# Fitting a nanobody to a SnoaL-like domain

A surface that mixes aromatic rings and methionines with charged side chains poses a double problem: a binder must cover nonpolar patches without stranding polar groups away from water. Here that surface belongs to a SnoaL-like domain-containing protein from Flavobacteriaceae, and the binder is a nanobody. However believable they look, all structures and binding effects below are computed, not measured.

Target sequence: MNKTVKDIVRSFYKTDLIHNTEAFSEYLHPEIELYWNSSFGFNKKDFNDIKAMFHEMALSFETLRCEISHLIAEGDTVTVRHTYFVQTIEAPDKEEPIAHFITIWELKNDKLYKGYQISQQGDNAPESIMSFISK

Starting nanobody: QVQLVESGGGLVQPGGSLRLSCAASGFTLSDKKASWVRQAPGEGFEWVSSISKYGTTDDGDSAKGRFTTSRDDAKNTLYLQMSNLQPEDTGVYYCATREYIEYLGLRYSWGQGTQVTVSS

Structure prediction before any mutation:
Amino acid sequence: MNKTVKDIVRSFYKTDLIHNTEAFSEYLHPEIELYWNSSFGFNKKDFNDIKAMFHEMALSFETLRCEISHLIAEGDTVTVRHTYFVQTIEAPDKEEPIAHFITIWELKNDKLYKGYQISQQGDNAPESIMSFISK
Amino acid sequence: QVQLVESGGGLVQPGGSLRLSCAASGFTLSDKKASWVRQAPGEGFEWVSSISKYGTTDDGDSAKGRFTTSRDDAKNTLYLQMSNLQPEDTGVYYCATREYIEYLGLRYSWGQGTQVTVSS
């Protein structure tokens, strides 16, 4: 079944990555590089680093949900604007945004190959949340 | 060393009031989101309330209208004013702080807890 590059990226972010460790080889190119800038500075992540990051999230969070506001493609390049929401162990009845992202993915062989990402730490200000999730 | 110490718990009759304190040392309490969390015997943790580093409070359903969370920056202390206490409020009350660390992880600091018992 042929999937568009947008379908691949959407499917990755909708996958339950903190509970499904087999999904990473389905979506990530083995030579993946993610260039990530945040208020913590710059960090580059490879395949194993990305797996380890989601494993660490699984230790901290009961759920991880991605809300995608924008998903735009040109050729094999996809830009996604998204927010991760979590429920923590001490507040399991509500979600809060952990971070907001804009990520540019270059795909190779229908897998995520190079990523360029900026993120901002989430907060619970209602106007901030609505701004990030609005289409 | 980072430390949180709860106090102010005790035995109280239904309808009574208590004020819990959480004294922080080794860090500035207002730099972090802080929460009150409780655990009844044989049950899991229940979130009671939180205060953001900016001073905005958020209350769980069990706390609304009865409990008030506040922070005294000069004393580096978090408070929970509890009123109209009922037997279902019985449990160990914990003060907790959290911070985001690199790569979307969290680190928690917890106090030892203070016992609140509501009974006749």
């Amino acid at each position: 079944m042929n999937k568009t590059v947008k379908d691949i990226v959407r499917s990755f972010y909708k996958t339950d990555l903190i509970h499904n460790t087999e999904a990473f080889s389905e979506y990530l190119h083995p030579e993946i590089e993610l260039y990530w800038n945040s208020s913590f500075g710059f960090n580059k992540k490879d395949f194993n680093d990305i797996k380890a990051m989601f494993h660490e999230m699984a230790l901290s969070f009961e759920t991880l949900r991605c809300e995608i506001s924008h998903l735009i493609a040109e050729g094999d390049t996809v830009t996604v604007r998204h927010t991760y929401f979590v429920q923590t162990i001490e507040a399991p009845d509500k979600e809060e945004p952990i971070a907001h992202f804009i990520t540019i993915w270059e795909l190779k062989n229908d897998k995520l190959y190079k990523g360029y990402q900026i993120s901002q730490q989430g907060d619970n200000a209602p106007e901030s949340i609505m701004s990030f999730i609005s289409k | 060393q980072v430390q949180l110490v709860e106090s102010g718990g005790g035995l109280v009759q239904p309808g009574g009031s208590l004020r819990l304190s959480c004294a922080a040392s080794g860090f500035t309490l207002s730099d972090k989101k802080a929460s009150w969390v409780r655990q009844a015997p044989g049950e899991g943790f229940e979130w009671v309330s939180s205060i953001s580093k900016y001073g905005t409070t958020d209350d769980g359903d069990s706390a609304k209208g009865r409990f008030t969370t506040s922070r005294d920056d000069a004393k580096n202390t978090l408070y929970l004013q509890m009123s109209n206490l009922q037997p279902e409020d019985t449990g160990v009350y914990y003060c907790a702080t959290r911070e985001y660390i690199e790569y979307l992880g969290l680190r928690y600091s917890w106090g030892q807890g203070t016992q609140v018992t509501v009974s006749s």

Residues are numbered sequentially along each chain, not by an antibody scheme. The starting design, which has no reliable modelled pose, serves as the first lead.

## Round 1: K33S

The CDR1 swap K33S is predicted to be harmless, though no help. It trades a long cationic side chain for a small hydroxyl. Neither version docks convincingly, so contacts offer no explanation, and the starting design stays.

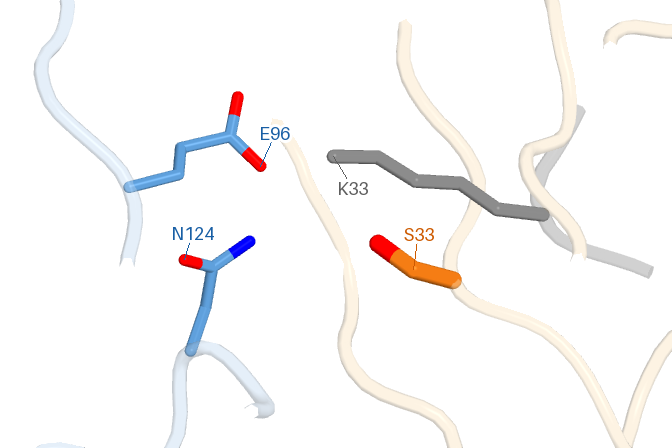
K33S near target E96 and N124, with the old side chain gray, the new one orange and target residues blue. Only one of the repeated predictions is pictured each time, with dashes for its possible hydrogen bonds; the text counts only contacts that most of the models share.

## Round 2: L104M and L106N

Together, L104M and L106N in CDR3 give a poorer predicted binder. One leucine becomes a more flexible hydrophobe and the other a polar amide. With no trustworthy pose before or after, the loss cannot be traced, and both swaps are dropped.

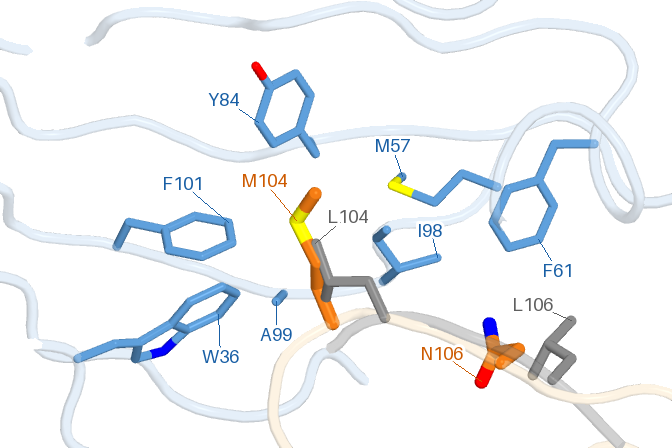
L104M and L106N with target W36, M57, F61, Y84, I98, A99 and F101.

## Round 3: L104I and Y108S

Pairing L104I with Y108S is expected to reduce affinity. The first moves a branch closer to the CDR3 backbone, and the second removes an aromatic ring. The pose remains unsettled and explains neither, so the current lead is unchanged.

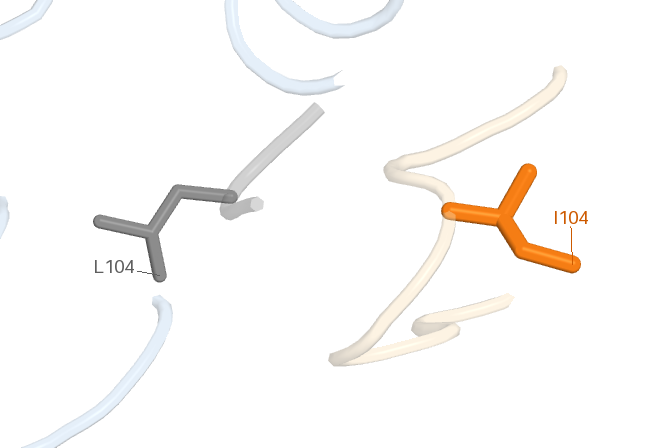
L104I, with the old binder overlaid on the new pose and no target residue close enough to draw.

## Round 4: Y103I

Y103I is expected to enhance affinity. A credible pose now emerges, with I103 in CDR3 resting against target W36, S38 and F40. A compact, branched hydrocarbon probably fits beside these rings more easily than tyrosine does. This design becomes the current lead.

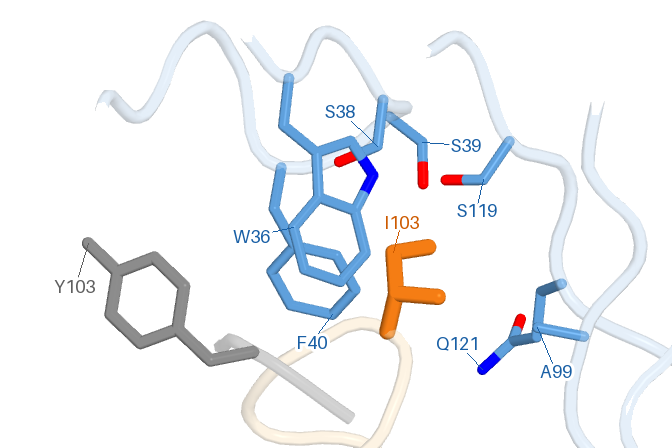
Y103I with target W36, S38, F40 and neighbors, the old binder overlaid on the new pose.

## Round 5: D58A and R98N

The combination of D58A and R98N is predicted to be very harmful. In the current lead, D58 in CDR2 forms a salt bridge with target K94, while R98 in CDR3 pairs with target E90 and E96. The variant lacks both charges and has no dependable pose. Lost charge pairing is a likely cause, but this round cannot divide the blame, and neither swap is kept.

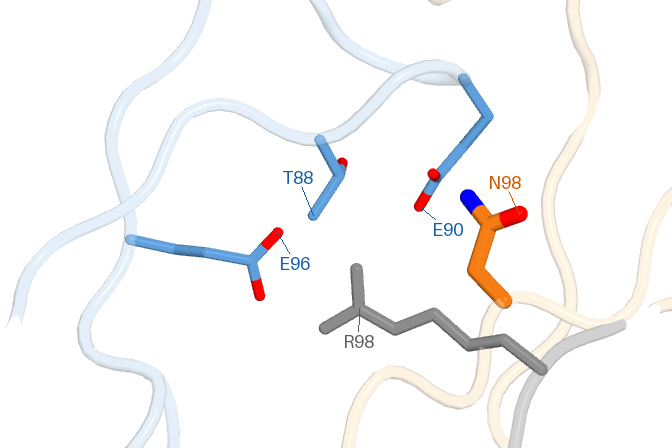
R98N with target T88, E90 and E96, the variant overlaid on the earlier design's pose.

## Round 6: Y100P and L104S

With Y100P and L104S in CDR3, the nanobody is a poorer predicted binder. Y100 lies against target F40, I98 and Q121 and hydrogen-bonds to the I98 backbone; proline keeps only the packing on F40 and Q121. Binder L104 reaches target W36, M53, M57, I98 and F101, whereas serine meets only the methionines. Binder I103 also loses target S38. Either swap could account for the decline, and both are discarded.

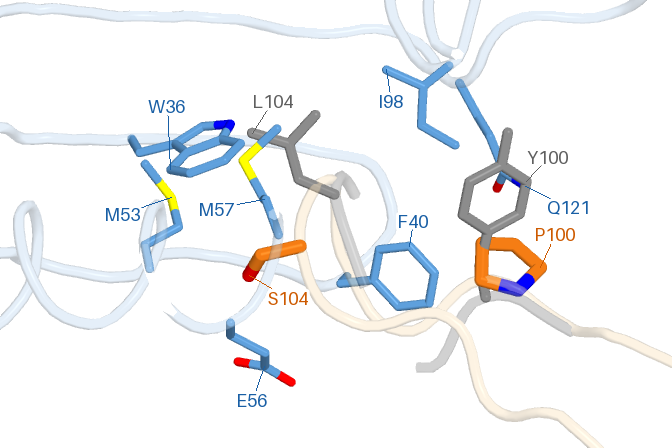
L104S and Y100P with target W36, F40, M53, E56, M57, I98 and Q121.

## Round 7: R98P

On its own, R98P is expected to reduce affinity sharply. The salt bridges to target E90 and E96 become impossible, and the model no longer settles on a pose. This suggests that the acidic patch needs a positive partner, although proline may also distort the base of CDR3. Arginine stays.

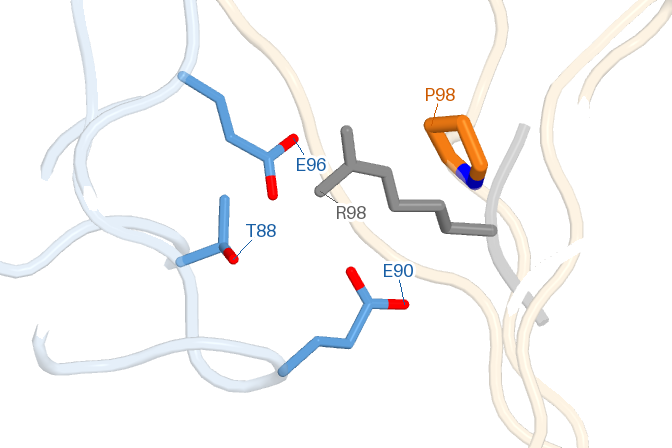
R98P beside target T88, E90 and E96.

## Round 8: D58N

D58N yields a much poorer predicted binder. Asparagine is nearly the same shape as aspartate but cannot form the salt bridge with target K94, and the pose becomes uncertain. Such a small steric change points to the charge itself as the important feature. D58 is retained.

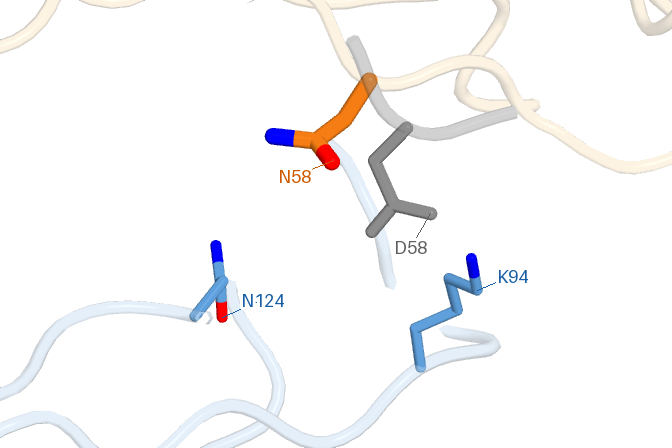
D58N near target K94 and N124.

## Round 9: Y100G

Stripping the side chain with Y100G is predicted to be severely harmful. The ring that covered target F40, I98 and Q121 is gone, and no reliable pose remains. Glycine probably leaves a gap and may loosen CDR3 as well. The current lead stands.

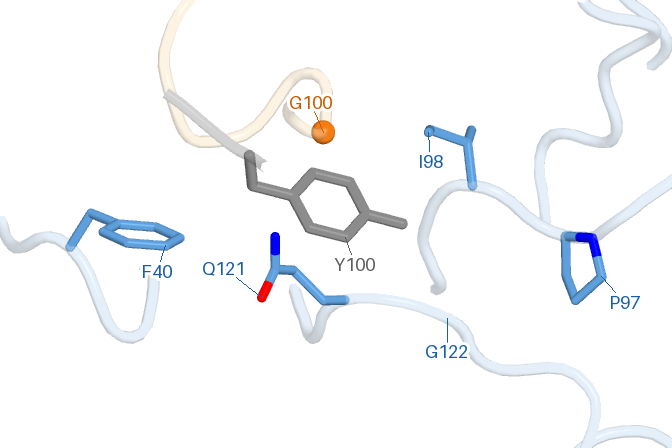
Y100G with target F40, P97, I98, Q121 and G122.

## Round 10: L106W

A large drop in affinity is expected from L106W. The CDR3 leucine sits against target F61 and I98, while the tryptophan variant cannot be placed with confidence. The indole may simply be too big for that space, and leucine remains.

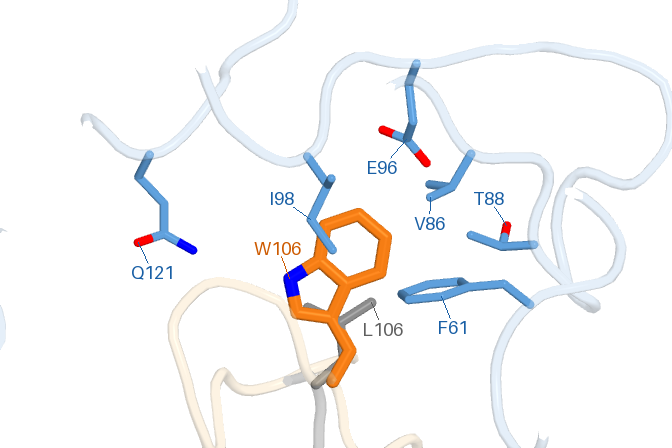
L106W among target F61, V86, T88, E96, I98 and Q121.

## Round 11: Y100Q

Y100Q makes a far better predicted binder. Glutamine gives up tyrosine's contacts with target F40 and I98, including the backbone hydrogen bond, but stays against target Q121 and now hydrogen-bonds to it.

Neighboring contacts shift too. Binder I103 gains target Q121, L104 gains target Y84, and L106 exchanges target I98 for S60. A salt bridge from binder K33 to target E96 disappears. A slim amide may satisfy Q121 while letting the loop seat more closely, a combination that tyrosine, proline and glycine would not offer. The variant takes over as the current lead.

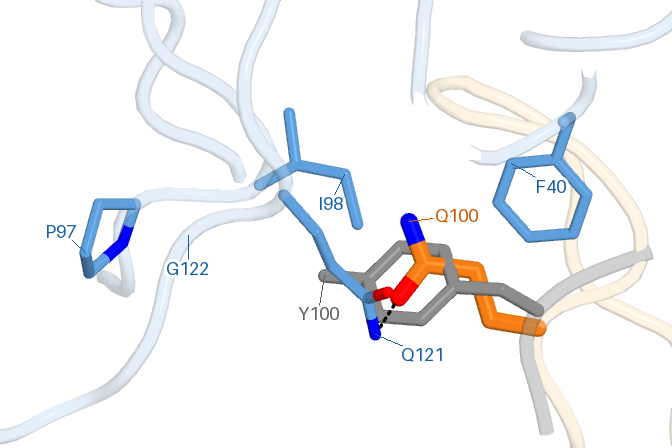
Y100Q with target F40, P97, I98, Q121 and G122.

## Round 12: I103F

The swap I103F is predicted to be strongly harmful. Isoleucine nestles among target W36, S38, F40, F101 and Q121, whereas phenylalanine ends up against target K45 and M53. Binder L104 loses target M53 and Y84, and Y108 loses target S60. K33 regains its salt bridge to target E96 and Q100 picks up target F40 and I98, evidently without compensating. Since tyrosine also fares worse than isoleucine here, the spot seems ill suited to a ring. I103 stays.

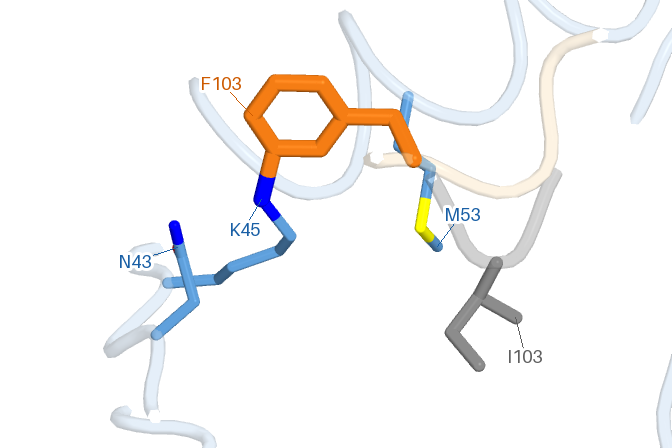
I103F with target N43, K45 and M53, the old binder overlaid on the new pose.

## Round 13: R98P

Tried again with Q100 in place, R98P still gives a much poorer predicted binder. Arginine now hydrogen-bonds to target T88 as well as pairing with E90 and E96, and proline again leaves no credible pose. The gain at position 100 apparently cannot make up for losing R98, which is kept.

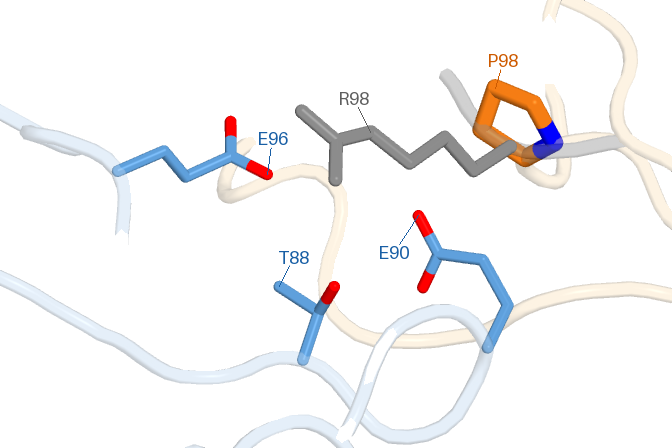
R98P with target T88, E90 and E96, the variant overlaid on the earlier design's pose.

## Round 14: S35F

S35F, in CDR1, is expected to reduce affinity. Serine only grazes target E90, and phenylalanine presses against it. Meanwhile, binder framework residue V37 loses target E90, and W110 loses both I89 and E90. The ring seems to act as a wedge that holds the framework away, and the swap is not adopted.

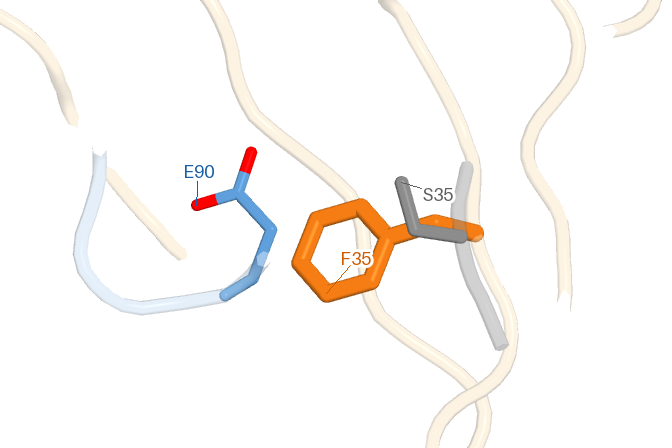
S35F beside target E90.

## Round 15: L104F and Y108S

Combining L104F with Y108S is predicted to do major harm. In the current lead, L104 sits among target W36, M53, M57, Y84, I98 and F101. Binder Y108 lies against target S60, I89 and E90 and hydrogen-bonds to E90. The variant has no settled pose. Crowding at 104, the missing ring and hydrogen bond at 108, or both could be responsible, and the pair is set aside.

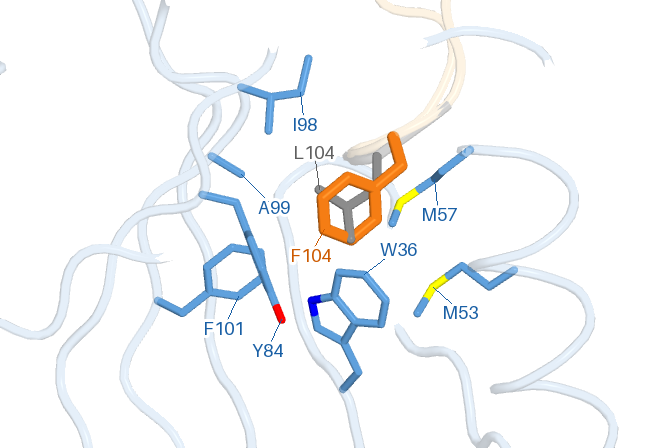
L104F among target W36, M53, M57, Y84, I98, A99 and F101.

## Round 16: K33L and G105I

K33L and G105I together are expected to enhance affinity. In CDR1, K33 only brushes target E96, and leucine makes similarly faint contact with target E90. In CDR3, G105 has no consistent partner, while isoleucine leans on E56 in a target helix, presumably along its nonpolar stem. That added packing is a plausible source of the gain, but neither swap is tested alone. Both enter the current lead.

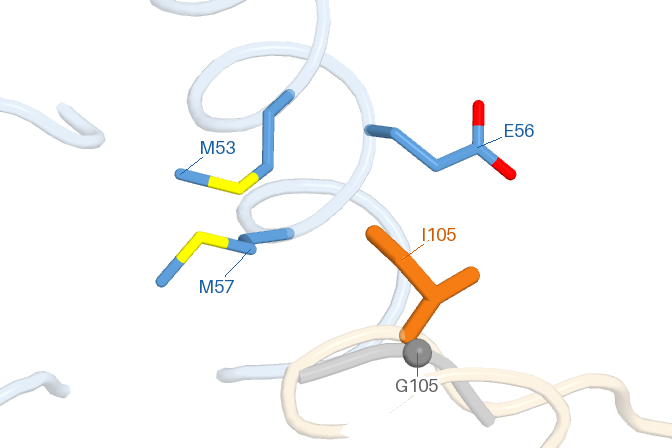
G105I near target M53, E56 and M57.

## Round 17: L104V

L104V is predicted to be harmless, with no clear gain. Valine keeps target M53 and M57 but no longer reaches W36, Y84, I98 or F101. The contacts do not explain why this costs so little, though they suggest that leucine's full reach is not essential. The current lead keeps L104.

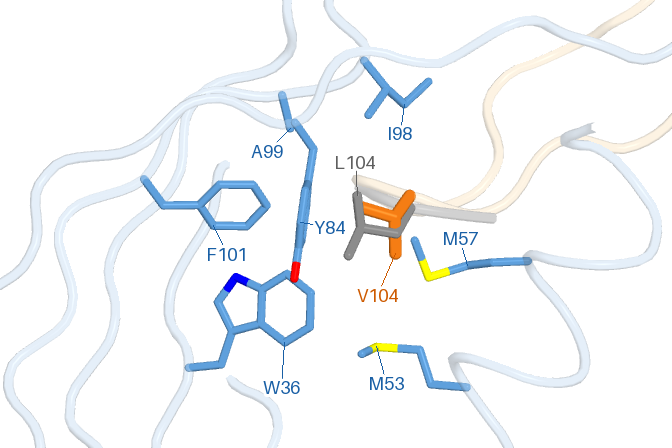
L104V with target W36, M53, M57, Y84, I98, A99 and F101.

## The resulting design

The best design comes from round 16 and carries K33L, Y100Q, Y103I and G105I. It is a far better predicted binder than the start, with a confidently modelled interface.

Its sequence: QVQLVESGGGLVQPGGSLRLSCAASGFTLSDKLASWVRQAPGEGFEWVSSISKYGTTDDGDSAKGRFTTSRDDAKNTLYLQMSNLQPEDTGVYYCATREQIEILILRYSWGQGTQVTVSS

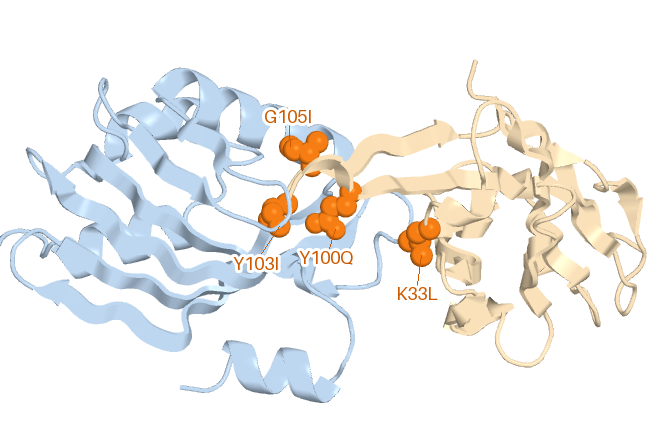
The whole final complex, with the target pale blue, the binder pale orange and side chains that differ from the start as orange spheres.

## What this target wants

The predictions favor a CDR3 that presents aliphatic side chains to the target's aromatic and methionine-rich surface. That means isoleucine at binder 103 against target W36 and F40, leucine or valine at 104 against target M53 and M57, and leucine at 106 beside target S60 and F61. Isoleucine at 105 and leucine at 33 are supported only as a pair.

They also favor matched polar partners: binder Q100 for target Q121, R98 for target T88, E90 and E96, and D58 for target K94. Binder Y108 and framework residues V37, W47 and W110 cover the target loop spanning I89 to K94, although none is varied alone.

The swaps to avoid, by these predictions, are neutralizing D58, replacing R98 with proline, cutting position 100 down to glycine, and placing bulky rings at binder 35, 103 or 106.